# Nanobody variants against bacterial dihydrofolate reductase

Target, bacterial dihydrofolate reductase: MSGVGTGKVVVNRAMSLDGFIAGPDHAMGWIAEHLTADVFPEVMAATGAMLVGRGTYEVAKRMSADDTGYDGGPQFVLTHEPPAEPDPTVTFLTCGIEEAVATARAAAGGKDLEVLGADVAAQCLRHGLVDEVLVYVLPVLLGDGVRFSPPGLGRVDLEPIGNTRSGAVTMLRFRVRKQARPAH

Starting nanobody: EVQLVESGGGVVQPGGSLRLSCAASGFTIRNYFMYWYRQAAGIERELIASIIDEDNIKYVKSVKGRFTISRDNSENTMYLQMNSLRAEDTGLYYCATLRMSEDGEPFNAHWGQGTLVTVSS

Here is the predicted structure of the unmutated complex.
């Protein structure tokens, strides 16, 4: 495997043409109509670990208590208040975002770290920790909802590194140009 | 161990019927988007049917009215009932699953190995 020790921190999202990743009430029916399993084999093969937020973890646990982890490698859950009961499918982290990314990236076995959850991804973007962005652009103008770009992020320049099409889905991959963001 | 295993393929005459099964192990299908794909020789694999939940089932035009997708969560199995089969339905049939986070982020997908359907006289 070329690139051992060079794994990237990546964010991937389904997104409306006008920049929303979820509807106003976090509705996902519009994603389900277009996004299919045939777009993920390469991403799954490239991903060695996941870092998620507590909210994403809690929803997954409510939906299926036995299936909360990522199948392709370790999953880390960033939270200040880890649950009292252990979950063998995940590792809880109580540290800051920079240390959480470093820990999870180290566990990815030379593959990429995928960051899930709007809040965790926003923290990674604000701290300049994201290397690549992959968006699955769906043929929908949603008009309102949760934006891909978090409030107050400012301008982030992207370098296009790939695009492909699968049915009605346009997949765009960008390298994030390395620019430090002020920490608060 | 996570697996999807298709079964029920075979040789059938035009106008006949087959029922395909996609049995899942190592995860619970209730929380997954599920799909049937088919691949004819020399052609790219195409989506033919999807089930997101009981109220969100879709078919492509070429199979609508002839094929019925369903799932049984207690058996952890998805089905494709194929009626009024035609020669152009010949191909390798795959099931696939996709799990999304509540925030629209894909994170698990699985594919089966496929089951062959041949429609010939």
């Amino acid at each position: 495997m070329s690139g051992v020790g060079t794994g990237k921190v990546v964010v991937n999202r389904a997104m409306s043409l006008d920049g929303f990743i979820a509807g106003p009430d976090h509705a996902m029916g519009w994603i389900a109509e277009h996004l299919t399993a045939d777009v993920f084999p390469e991403v799954m093969a490239a991903t060695g670990a996941m870092l998620v937020g507590r909210g994403t973890y809690e929803v997954a646990k409510r939906m299926s208590a036995d299936d909360t982890g990522y199948d392709g490698g370790p999953q880390f859950v960033l939270t200040h208040e880890p649950p009292a009961e252990p979950d063998p499918t995940v590792t809880f982290l109580t540290c800051g975002i920079e240390e959480a990314v470093a820990t999870a990236r180290a566990a990815a076995g030379g593959k990429d770290l995928e960051v899930l959850g709007a809040d965790v991804a926003a923290q990674c973007l604000r701290h300049g920790l994201v290397d690549e962005v992959l968006v699955y652009v769906l043929p929908v103008l949603l008009g309102d909802g949760v934006r891909f770009s978090p409030p107050g992020l400012g301008r982030v320049d992207l370098e296009p590194i790939g695009n492909t099409r699968s049915g009605a889905v346009t997949m765009l991959r960008f390298r994030v140009r390395k620019q430090a963001r002020p920490a608060h | 161990e996570v697996q999807l295993v298709e079964s029920g393929g075979g040789v059938v005459q035009p106008g006949g019927s087959l029922r395909l099964s996609c049995a899942a192990s190592g995860f619970t299908i209730r929380n997954y988007f599920m799909y049937w794909y088919r691949q004819a020789a020399g052609i790219e694999r195409e989506l033919i049917a999807s089930i997101i939940d009981e109220d969100n089932i879709k078919y492509v035009k070429s199979v609508k009215g002839r094929f019925t997708i369903s799932r049984d969560n207690s058996e952890n199995t998805m089905y494709l009932q194929m009626n009024s089969l035609r020669a152009e339905d010949t191909g390798l049939y795959y099931c696939a699953t996709l799990r999304m986070s509540e925030d629209g982020e894909p994170f698990n997908a699985h594919w089966g190995q496929g089951t062959l359907v041949t429609v010939s006289s």

The nanobody's CDR3 reached in among target Arg13, Phe40, Met50 and Leu116 and ran beside the target loop from Asp67 to Asp71. CDR1, CDR2 and part of the framework covered target Ala32 to Asp38. Numbering is sequential along each chain and follows no antibody scheme.

Every structure and binding effect described here was computed, not measured. Each variant was made from the best binder so far, called the reference, and compared with it.

## CDR3 along the rim of the site

Asn108→Tyr replaced a binder residue that hydrogen-bonded to the backbone of target Gly69 and Asp71. Against the reference, it was predicted to leave a poorer binder. The tyrosine lay against target Met44 and Gly69 without those bonds, and binder His110 lost its bond to target Asp71. Packing apparently did not repay the polar losses.

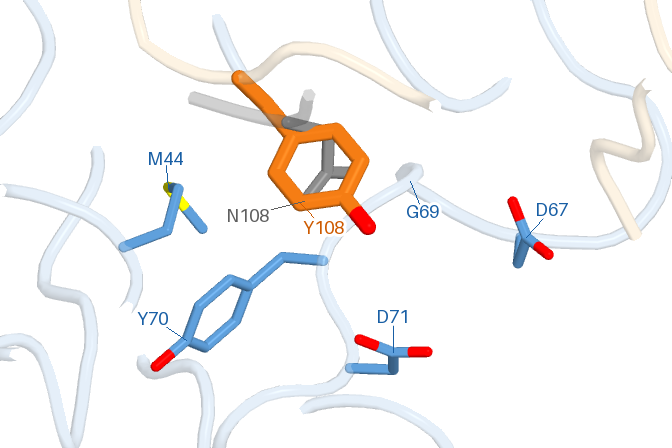
Asn108→Tyr near target Met44, Gly69 and Asp71, with the old side chain gray, the new one orange and target residues blue. In every panel, a dashed line is a polar contact in that particular model; only those that persist from model to model count as bonds in the text.

Arg99→Ser removed an arginine that formed a salt bridge with target Asp67 and bonded to its backbone. Relative to the reference, this made a weaker predicted binder. The variant could not be placed reliably, but serine lacked the charge and probably the reach to hold the aspartate.

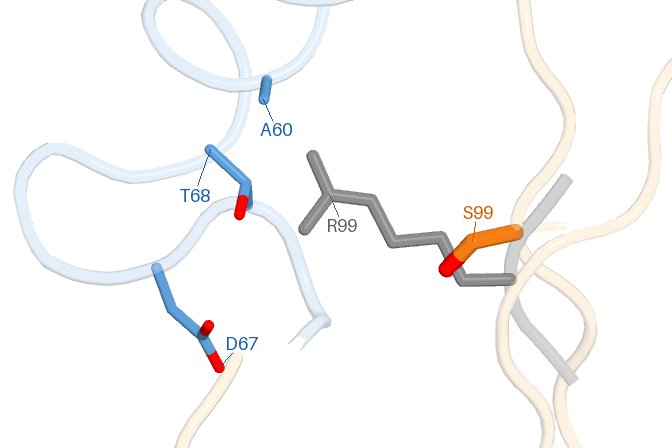
Arg99→Ser near target Ala60, Asp67 and Thr68.

Glu102→Pro changed a residue resting on target Val59. With this mutation, predicted binding held steady, and the reference was retained. Proline kept the valine contact, suggesting that the glutamate's charge mattered little.

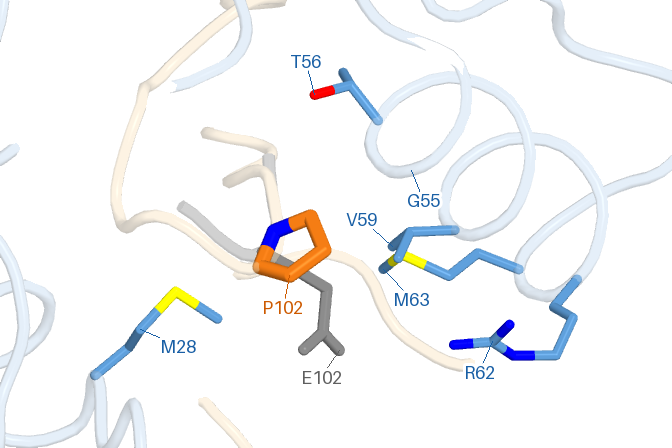
Glu102→Pro near target Thr56, Val59 and Met63.

Ala109→Gln lengthened a side chain that touched target Phe40. The variant was predicted to engage the target more tightly and became the reference. Glutamine reached target Pro41 and Met44 as well, probably filling space that alanine had left empty.

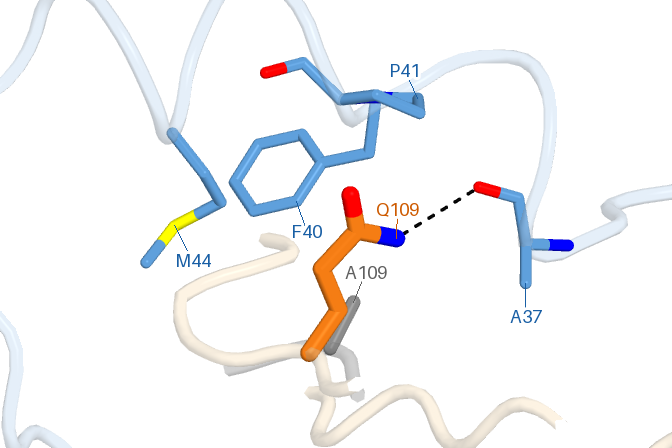
Ala109→Gln near target Phe40, Pro41 and Met44.

## The nanobody's flank and the inner site

Tyr35→Thr removed a CDR1 ring that lay on target Thr36 and Ala37 and hydrogen-bonded to the Leu35 backbone. With threonine in place, the binder was expected to bind far worse. No dependable complex emerged, though threonine was probably too short to do either job.

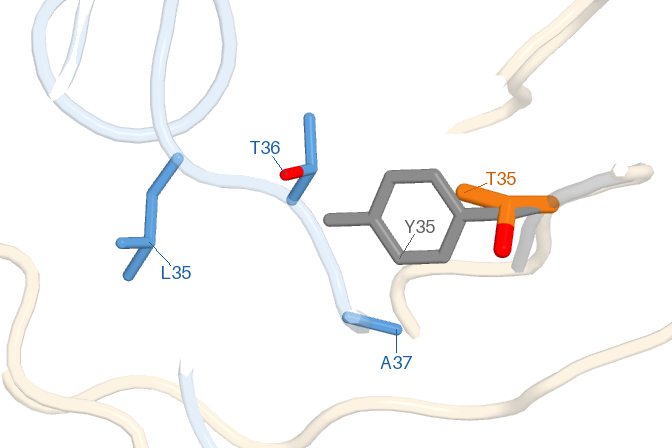
Tyr35→Thr, laid onto the reference pose, near target Leu35, Thr36 and Ala37.

In Ile52→Ser + Thr97→Leu + Pro106→Tyr, the isoleucine had touched target Ala32, the threonine had grazed Ala37, and the proline had nestled against Asn12, Phe40 and Tyr136. The combination was a large predicted loss for binding. Its placement was uncertain, and this variant alone could not apportion the blame.

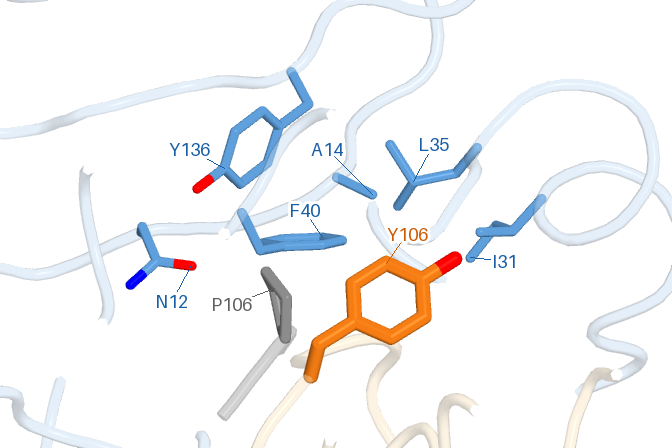
Pro106→Tyr near target Asn12, Phe40 and Tyr136.

Tyr35→Ile put a branched hydrocarbon where tyrosine had met target Leu35 to Ala37. It was predicted to leave a far poorer binder than the reference. There was again no trustworthy pose, but the result suggested that hydrophobicity alone could not replace the ring and its hydroxyl.

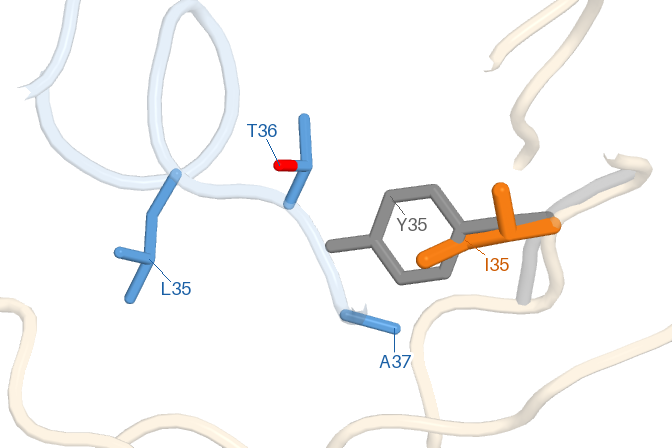
Tyr35→Ile, laid onto the reference pose, near target Leu35, Thr36 and Ala37.

## Around target Asp67 and Ala14

Arg99→Tyr replaced an arginine that, in this reference, only brushed target Ala60, Met63 and Asp67 to Gly69. It made a poorer binder in the prediction. Tyrosine settled on target Met63. As with serine, losing positive charge near Asp67 may have mattered, although this reference showed no salt bridge there.

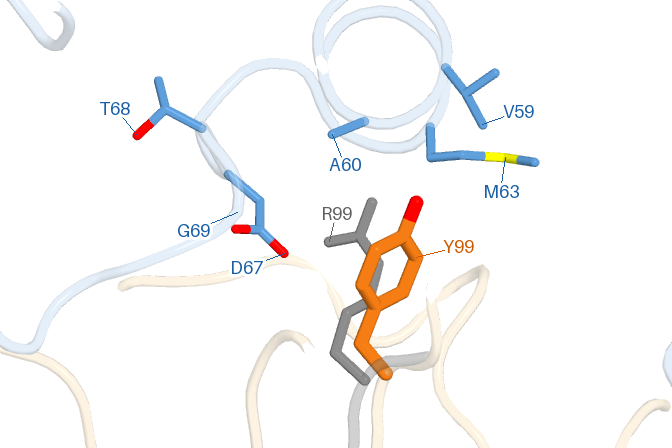
Arg99→Tyr near target Met63 and Asp67.

Gly104→Asp added a side chain where the CDR3 backbone hydrogen-bonded to that of target Ala14. Predicted binding weakened sharply. No reliable structure showed why, but such a close backbone approach probably left little room for a side chain, especially a charged one.

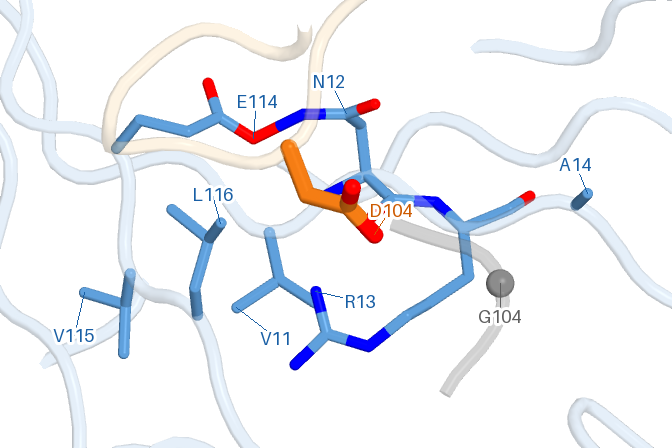
Gly104→Asp, laid onto the reference pose, near target Arg13, Ala14 and Leu116.

Phe27→Asn + Arg30→Val + Gln109→Met altered CDR1 residues that skimmed target Asp67 and Met63, respectively, and the glutamine on Phe40, Pro41 and Met44. The variant was modelled as binding less tightly than the reference. Binder Asn27 bonded to target Ser64 and Asp67, while the valine found no lasting partner and the methionine traded target Met44 for Ala37. These mixed changes singled out no cause.

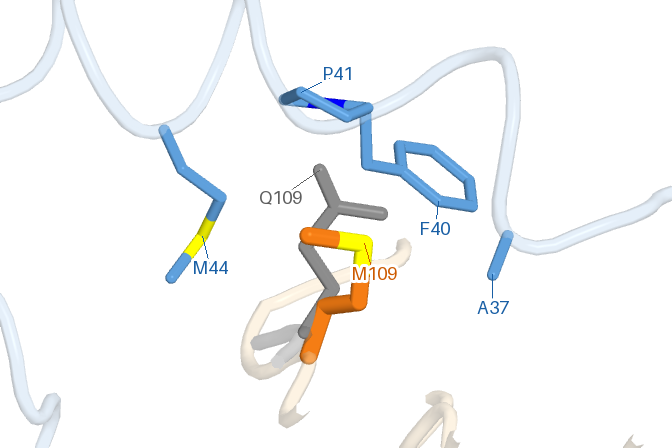
Gln109→Met near target Ala37, Phe40, Pro41 and Met44.

## Beside target Ala32

Asn56→Thr changed a CDR2 residue in glancing contact with target Gly29 and Ala32. With it in place, the binder was expected to bind better, and the mutation was carried forward. Threonine made no steady contact with the target, so the contacts did not explain the gain.

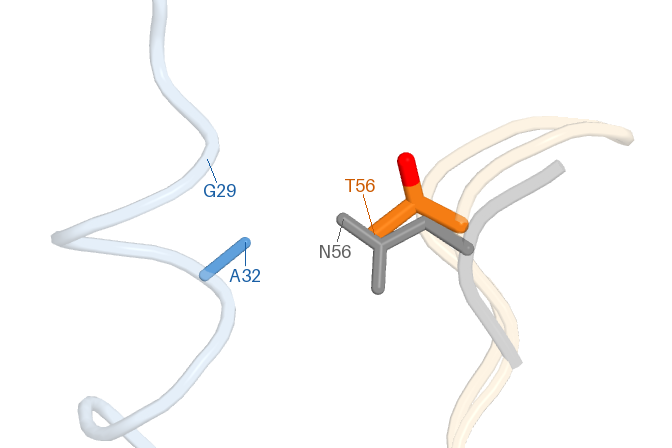
Asn56→Thr near target Gly29 and Ala32.

Phe33→Trp enlarged a CDR1 ring that sat on target Ala32. It was a non-event for predicted binding, and the reference stayed. Tryptophan also reached target Met28 and Ile31, but the wider contact apparently brought no net benefit.

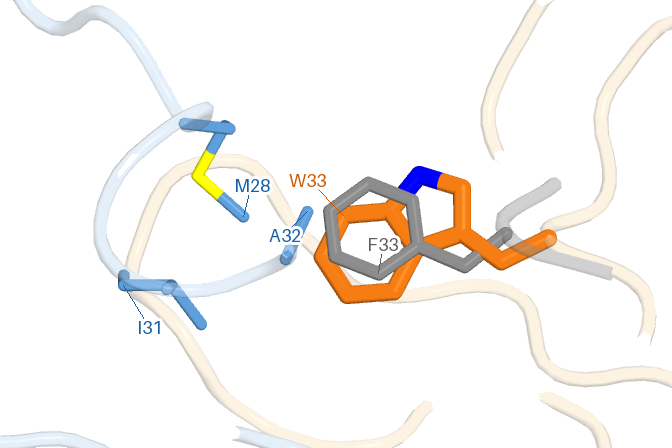
Phe33→Trp near target Met28, Ile31 and Ala32.

## The CDR3 loop and neighboring CDR1

In Thr28→Arg + Tyr35→Gln + Asp103→Gln, the threonine had grazed target Ser64 and Asp67, the tyrosine had held Leu35 to Ala37, and the aspartate had bonded to the Ala118 backbone. The set was predicted to leave a much poorer binder. The arginine scarcely reached target Met63, and binder Gln103 kept the bond to target Ala118. Binder Gln35 bonded to the target backbone but lacked the ring's packing, a likely cost given the other replacements of Tyr35.

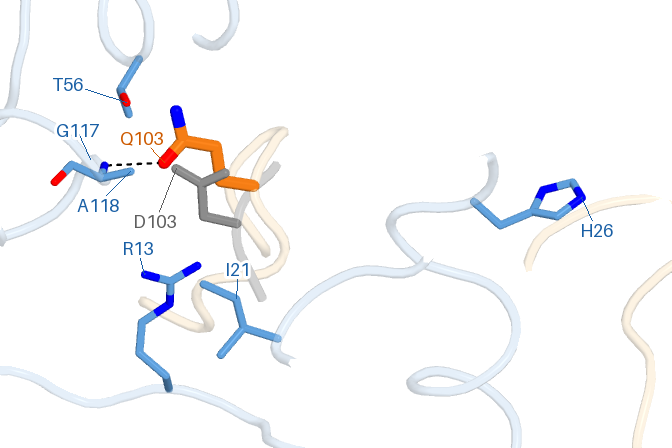
Asp103→Gln near target Thr56, Gly117 and Ala118.

Arg99→Pro + Ser101→Arg + Asp103→Glu changed residues that, respectively, formed a salt bridge with target Asp67, brushed Met28 and Thr56, and bonded to the Ala118 backbone. Together they made a far weaker predicted binder. The pose shifted and the salt bridge vanished. Proline met target Met63, the new arginine made only faint contacts, and glutamate kept the backbone bond while touching target Ile21. The loop may have been distorted, but no mutation was isolated.

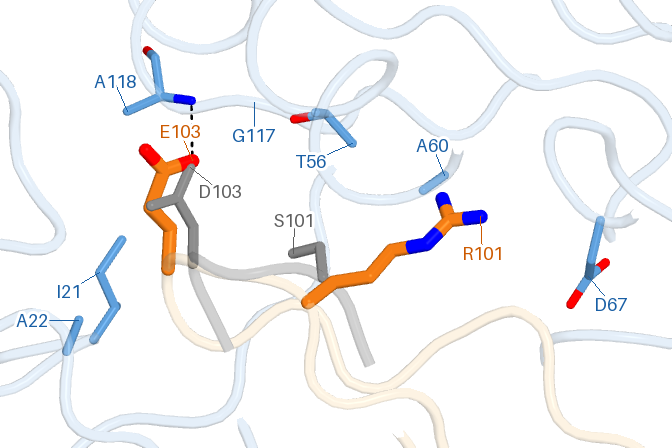
Ser101→Arg + Asp103→Glu near target Ile21, Thr56 and Ala118.

Asn108→Met replaced the amide that bonded to target Gly69 and Asp71 and lay against Tyr70. Computed binding weakened. Methionine touched all of these and target Met44 but formed no hydrogen bonds. Like tyrosine before it, it suggested that this position needed a polar group.

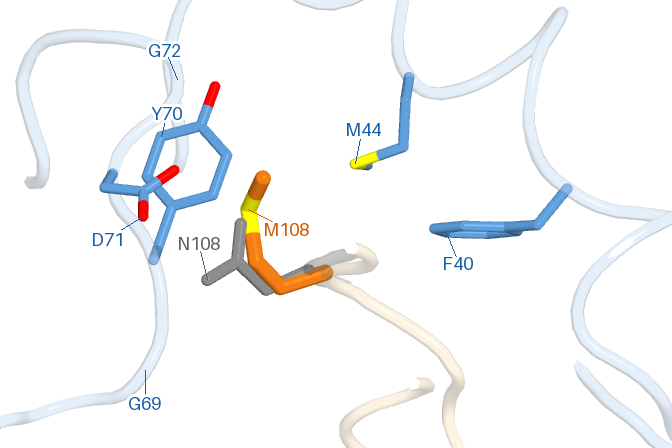
Asn108→Met near target Met44, Gly69, Tyr70 and Asp71.

Pro106→Tyr, now alone, replaced the proline seated against target Asn12, Phe40 and Tyr136. The variant was predicted to engage the target far less tightly. Tyrosine kept target Phe40 but exchanged the other partners for Met44 and Met50. Proline's compact ring probably both fitted the recess and shaped the loop.

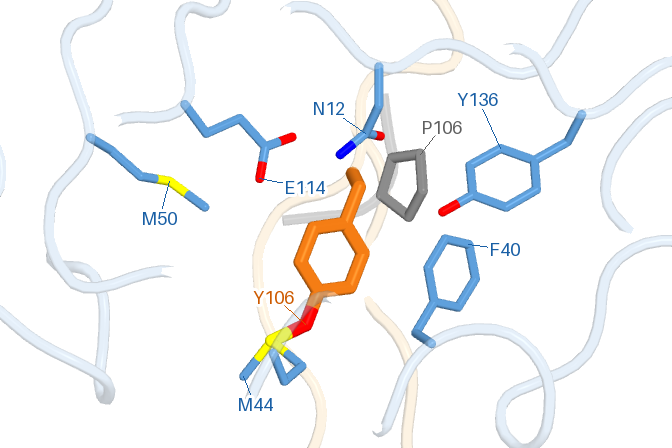
Pro106→Tyr near target Asn12, Phe40, Met44, Met50 and Tyr136.

In Phe33→Trp + Met34→Val + Glu102→His, the phenylalanine had rested on target Ala32 and the glutamate on Val59, while the methionine had no stable target contact. With these in place, the binder was expected to bind better, and it became the reference. Tryptophan added target Met28, histidine added target His26, and valine stayed off the interface. Since tryptophan alone had been neutral, the gain probably required at least one of the other mutations.

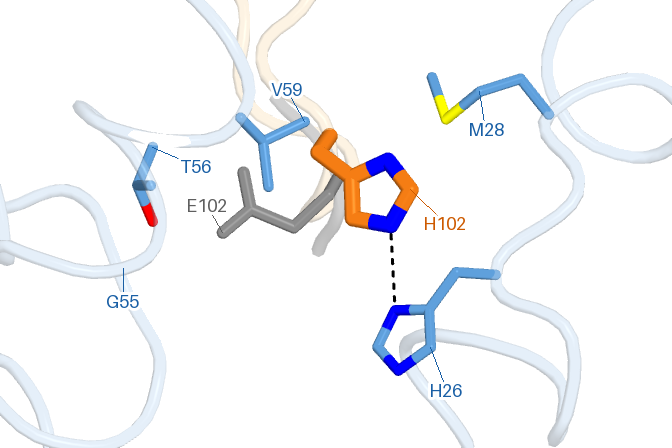
Glu102→His near target His26 and Val59.

## The whole interface

The best design carried Phe33→Trp + Met34→Val + Asn56→Thr + Glu102→His + Ala109→Gln. It was predicted to bind far better than the start, with a confidently modelled interface.

Final nanobody: EVQLVESGGGVVQPGGSLRLSCAASGFTIRNYWVYWYRQAAGIERELIASIIDEDTIKYVKSVKGRFTISRDNSENTMYLQMNSLRAEDTGLYYCATLRMSHDGEPFNQHWGQGTLVTVSS

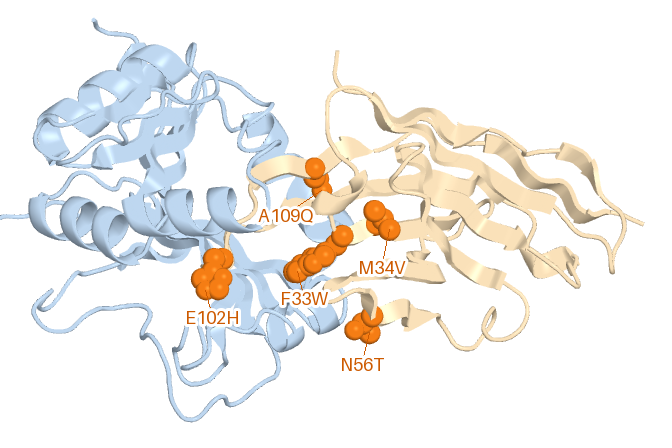
The final complex, with the target pale blue, the binder pale orange and side chains that differ from the start as orange spheres.

The predictions favored an interface built on binder Tyr35, Gly104 and Pro106: an aromatic ring over target Thr36 and Ala37, no side chain beside target Ala14, and a compact ring against target Asn12 and Phe40. Along the target's Asp67 to Asp71 loop, they preferred the positive charge of binder Arg99 and the hydrogen-bonding amide of Asn108.

They also favored glutamine over alanine at binder position 109, spanning target Phe40, Pro41 and Met44, and threonine at 56, for reasons unclear. Binder positions 33 and 102 tolerated change, with Trp33, Val34 and His102 favored as a set. The changes to avoid were removing the ring at 35, adding bulk at 104 or 106, and giving up the polar groups at 99 or 108, even in return for new packing.